Tuning a nanobody against Nitratiruptor cytochrome c

The starting design is a 113-residue nanobody (VHH) for which the model finds no reliable placement on its target, cytochrome c from Nitratiruptor. Every structure and effect on binding here is a prediction, and none has been measured.

Target: MQIEMQKFAAGMELMQKGILYNCKECLDDGADRILKNIKVLEKVDVKHFLPESQKYAYKFAQKTAKLIEMYAKDAKEAFAKGNMEDVMNDHAQLLRQCNSCHMRIRGW

Starting design: DVQLQASGGGSVQAGGSLRLSCVASQNISSSNVMGWYRQVPGSQRERVALIFKDVSSYAGSVEGRFTISRDNAKNSIYLQMNNLKPEDSAVYYCRAYISEYYWGQGTQVTVSS

Numbering runs sequentially along each chain, with no antibody scheme. Substitutions are always in the nanobody, and each candidate is built on and compared with the baseline, the best design so far.

Q: What do F52->K and S57->W do in CDR2, where neither residue has known contacts?

A: The calculation disfavors them. The placement stays uncertain, so contacts offer no explanation.

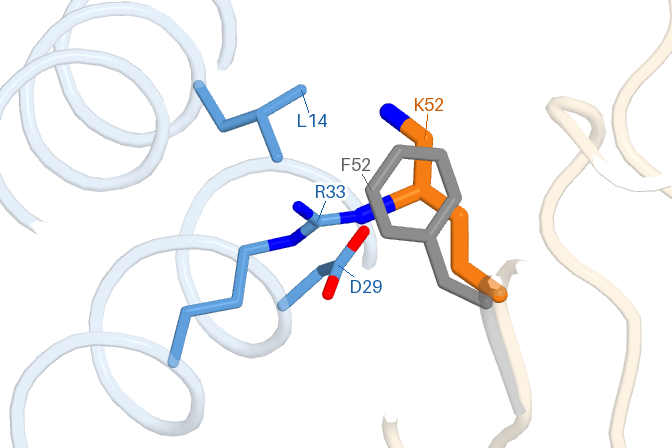
F52->K near target L14, D29 and R33, with the old side chain overlaid in gray, the new one orange and target residues blue. Here and below, any dashes link polar atoms that lie close in one sampled model; the text follows the consensus of the predictions, so the two can differ.

Q: How about K53->N in CDR2 with Y97->R in CDR3, also without established partners?

A: Predicted affinity falls. Moving a positive charge between the loops yields no dependable pose.

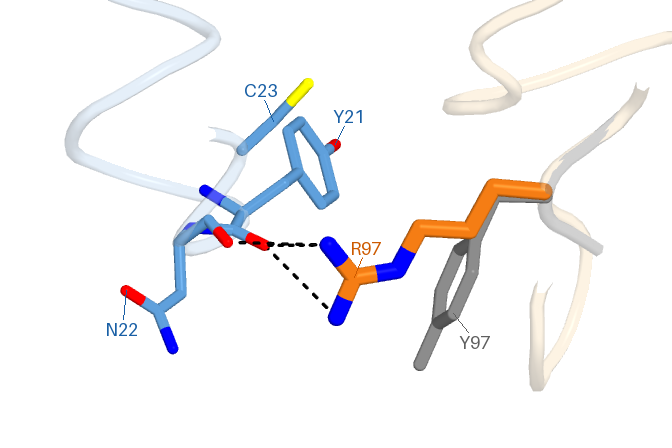
Y97->R, overlaid near target Y21, N22 and C23.

Q: What follows from V55->D in CDR2 and R95->K in CDR3, both still unplaced?

A: The pair is predicted to impair binding, and the nanobody remains unsettled.

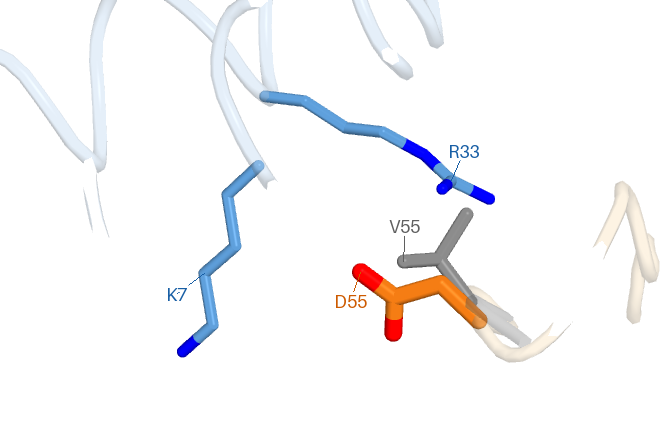
V55->D, overlaid near target K7 and R33.

Q: And the hydrophobic substitutions V55->L and, in CDR3, Y101->I, again with no known contacts?

A: These are disfavored, with no trustworthy interface to show why.

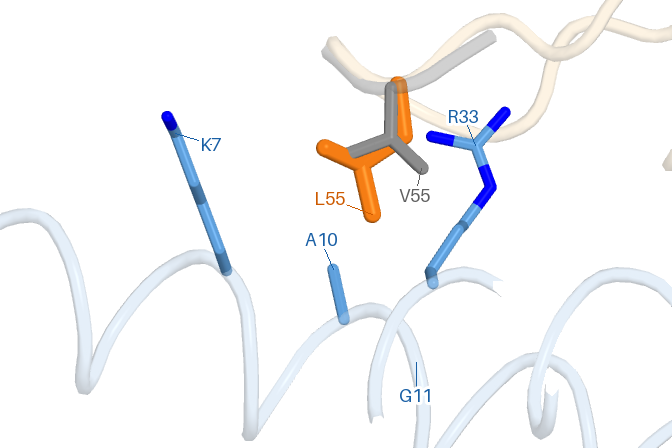
V55->L, overlaid near target K7, A10, G11 and R33.

Q: What if two unplaced CDR2 residues turn polar, through L50->R and V55->S?

A: Predicted affinity drops, and the pose is still in doubt. The starting design remains the baseline.

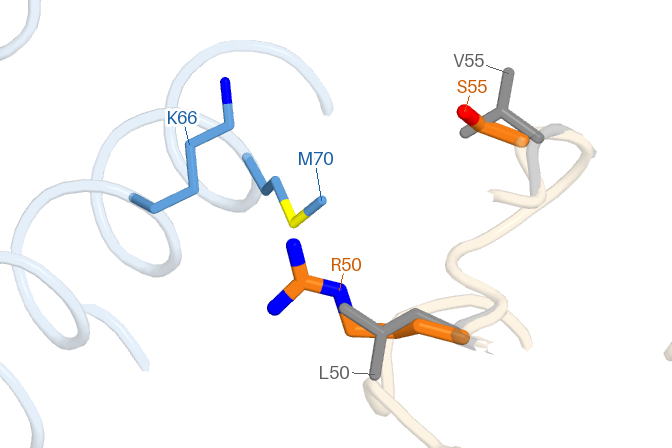
L50->R and V55->S, overlaid near target K66 and M70.

Q: What comes of F52->Y in CDR2 and S99->G in CDR3, neither with a defined partner?

A: The modelled interface improves, and both substitutions enter the baseline. The nanobody now settles on a helical face. Y52 lies against target K66, E69, M70 and K73, and its added hydroxyl hydrogen-bonds to E69, which plausibly anchors the pose. G99 makes no consistent contact, but could contribute through loop flexibility.

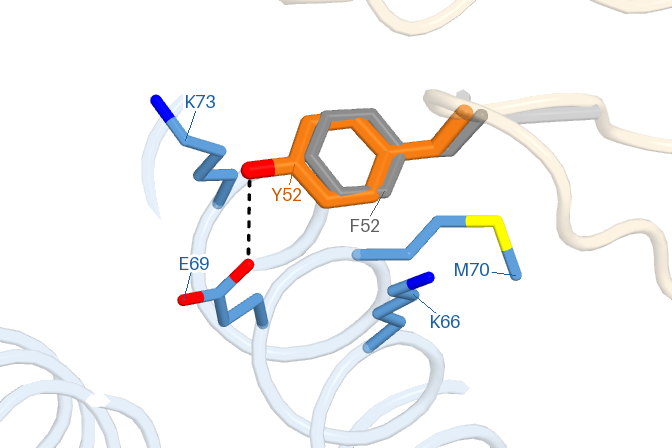
F52->Y with target K66, E69, M70 and K73.

Q: S57 hydrogen-bonds to target Y71, while Y101 rests on target E77, A78 and K81 and hydrogen-bonds to the A78 backbone. What do S57->L and Y101->F do?

A: Predicted affinity falls sharply, and the pose becomes unreliable. Each substitution removes a bonding hydroxyl, so either could be responsible.

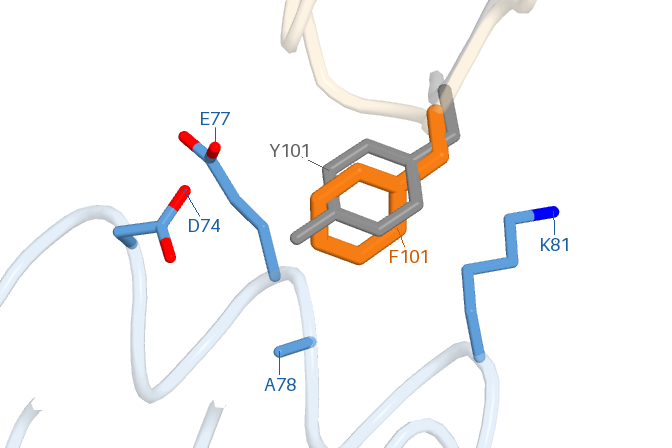
Y101->F, overlaid on the baseline pose by target D74, E77, A78 and K81.

Q: In CDR2, L50 touches target M70 and D54 forms a salt bridge with target K66. How do L50->F and D54->N fare?

A: They are strongly disfavored, and no clear placement survives. Asparagine gives up the charge pairing, and phenylalanine may crowd M70.

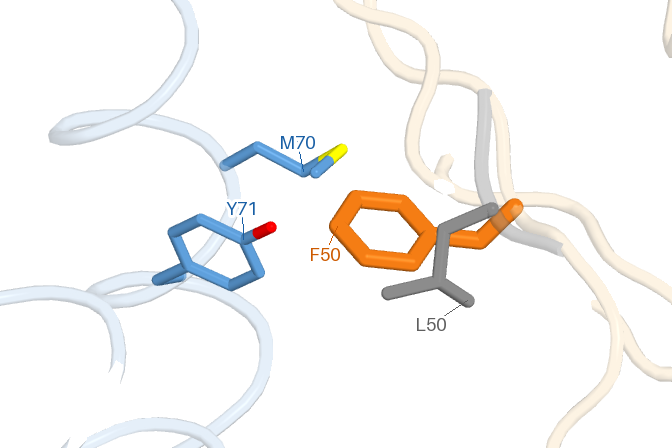
L50->F, overlaid on the baseline pose by target M70 and Y71.

Q: V33 in CDR1 touches target M70, and Y101 sits on target E77, A78 and K81. What about V33->I with Y101->L?

A: This candidate is predicted to improve binding and becomes the baseline. The larger I33 reaches target D74 as well as M70, and Y52 gains a hydrogen bond to target K73. L101 keeps only the E77 contact. The hydrogen bond from Y101 thus seems dispensable, which casts suspicion on S57->L in the earlier pair.

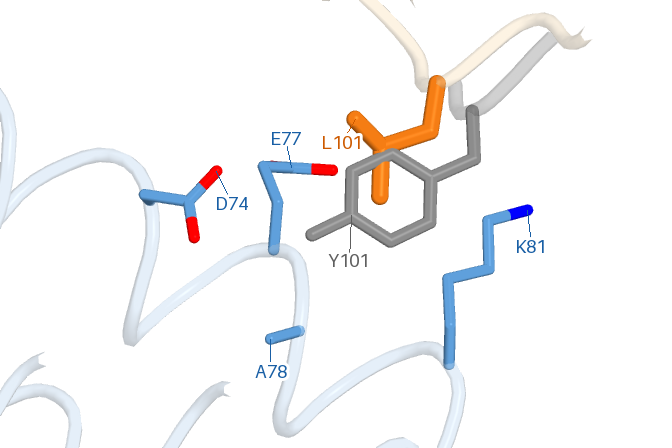
Y101->L with target D74, E77, A78 and K81.

Q: With L50 against target M70 and S57 bonded to target Y71, what is the effect of L50->P and S57->Y?

A: The modelled interface deteriorates badly, leaving the pose uncertain. Proline may distort the backbone, and tyrosine may be too large for the serine's place despite its hydroxyl.

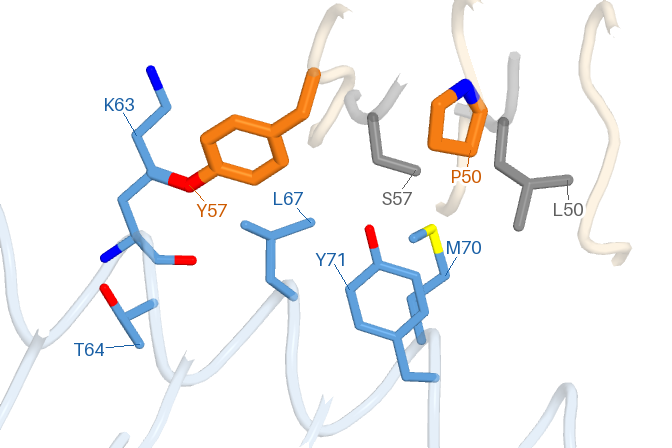
S57->Y and L50->P with target K63, T64, L67, M70 and Y71.

Q: D54 pairs with target K66, and S57 with target Y71. What happens with D54->E and S57->L?

A: Predicted affinity falls steeply, and the placement is lost. Glutamate preserves the charge, so the missing serine hydrogen bond is the likelier cause, though the longer acid may also fit poorly.

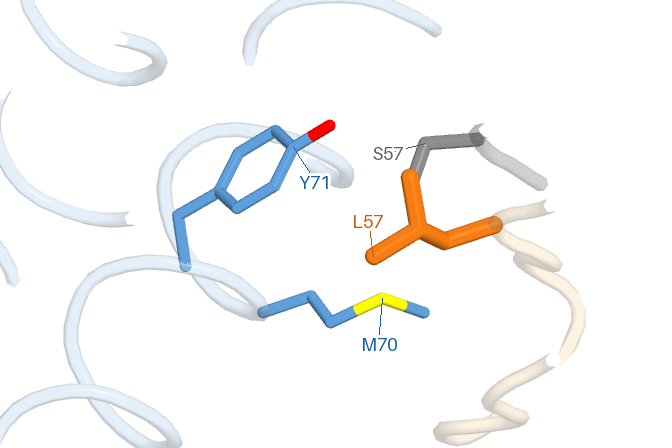
S57->L with target M70 and Y71.

Q: S56 in CDR2 grazes target L67, and Y97 leans on target E77. How are S56->T and Y97->K judged?

A: The calculation disfavors them. T56 still only brushes L67, and K97 adds a salt bridge to E77, but Y52 loses contact with target K66. A new charge pair is no guarantee of a gain, perhaps because it shifts the fit elsewhere.

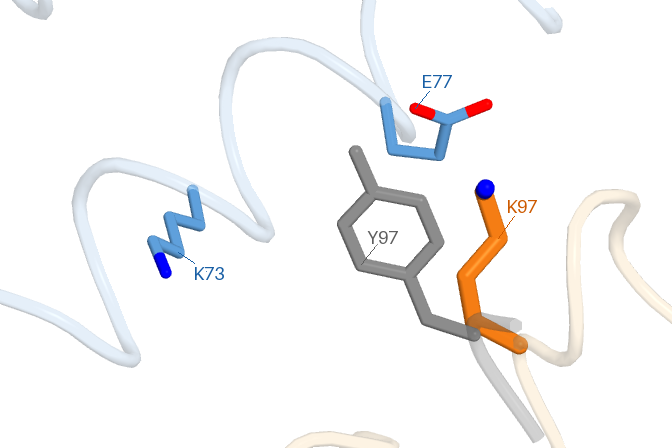
Y97->K with target K73 and E77.

Q: S57 bonds to target Y71, and R95 forms salt bridges with target D74 and D86. What do S57->F and R95->L bring?

A: They are predicted to impair binding severely, and no convincing pose remains. Both put hydrophobic groups where polar partners were, probably leaving the two aspartates poorly compensated.

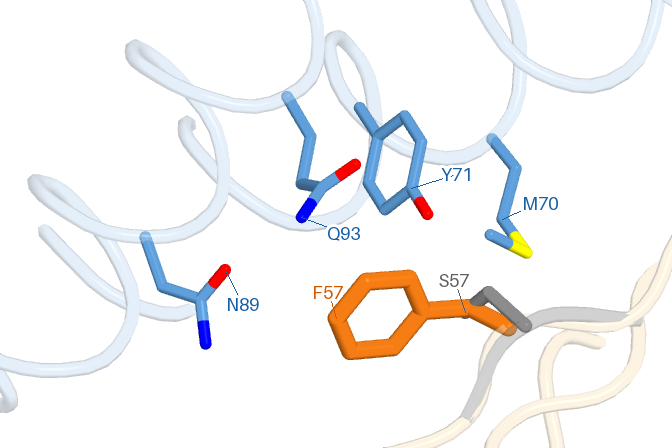
S57->F, overlaid on the baseline pose by target M70, Y71, N89 and Q93.

Q: V55 nestles against target K63, K66 and L67, while R95 bridges target D74 and D86. What about V55->D with R95->I?

A: This pair is heavily disfavored and has no dependable placement. Aspartate might seem suited to the lysines, but valine probably uses their nonpolar stems and L67. The loss of arginine could equally explain the result.

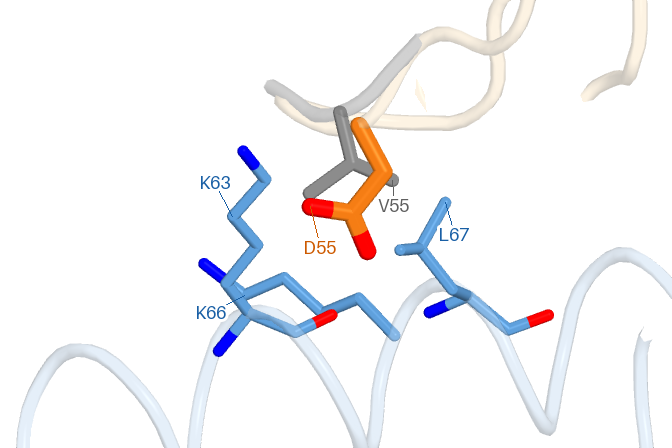
V55->D, overlaid on the baseline pose by target K63, K66 and L67.

Q: M34 in CDR1 has no consistent target contact, and Y97 touches target E77. Where do M34->L and Y97->V lead?

A: Predicted affinity rises, and both are carried forward. V97 keeps the E77 contact, L34 still has no regular partner, and L101 now reaches target A78. A compact residue at 97 may let CDR3 sit closer, although L34 could be helping indirectly.

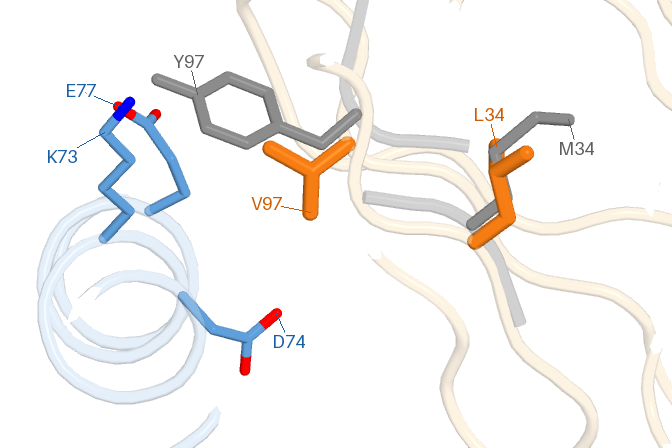
Y97->V and M34->L with target K73, D74 and E77.

Q: Y52 lies on target K66, E69 and M70 and hydrogen-bonds to E69 and K73, while E100 in CDR3 pairs with target K81. What results from Y52->E and E100->D?

A: The modelled interface deteriorates greatly. E52 retains M70 and forms a salt bridge with K73, but sits near the acidic E69. D100 keeps K81, but approaches the acidic E77. Binder L50 gains target Y71, and L101 trades A78 for K81. Repulsion and the lost aromatic ring probably outweigh the new contacts.

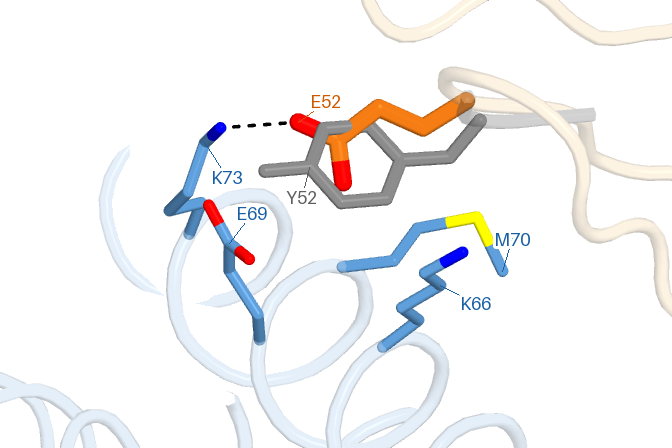
Y52->E with target K66, E69, M70 and K73.

The best design carries V33->I, M34->L, F52->Y, Y97->V, S99->G and Y101->L. Its interface is modelled with confidence, and it is predicted to bind far better than the start.

Final design: DVQLQASGGGSVQAGGSLRLSCVASQNISSSNILGWYRQVPGSQRERVALIYKDVSSYAGSVEGRFTISRDNAKNSIYLQMNNLKPEDSAVYYCRAVIGELYWGQGTQVTVSS

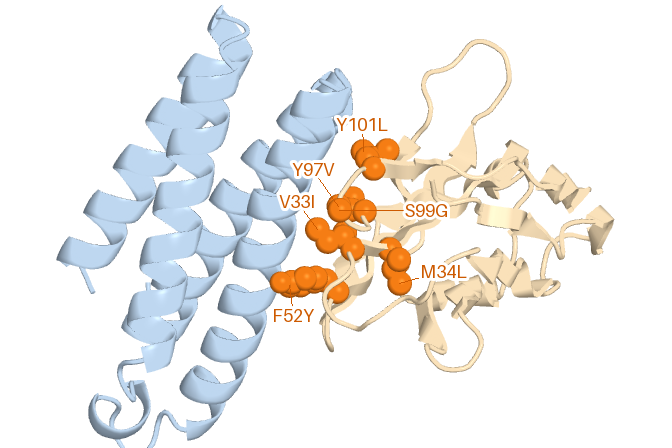
The final complex, target pale blue and nanobody pale orange, with substituted side chains as orange spheres.

Because substitutions came in pairs, individual roles remain inferences. The predictions favor covering target M70 with binder I33, L50 and Y52, whose tyrosine hydroxyl also bonds to target E69 and K73. Nearby, they favor hydrophobic V55 against target L67 and small, polar S57 facing target Y71.

Complementary charges surround this patch. Binder K53 meets target E69, D54 meets target K66, and E100 meets target K81. Binder R95 and framework R47 pair with target D74 and D86, with R47 also reaching D90 and framework Y37 hydrogen-bonding to D86. Aliphatic residues at binder 97 and 101 suit the surface around target E77 and A78.

The calculations argue against bulk at binder 57, hydrophobic replacements for R95, and acids placed close to target E69 or E77. They also warn against adding a salt bridge at the expense of existing packing.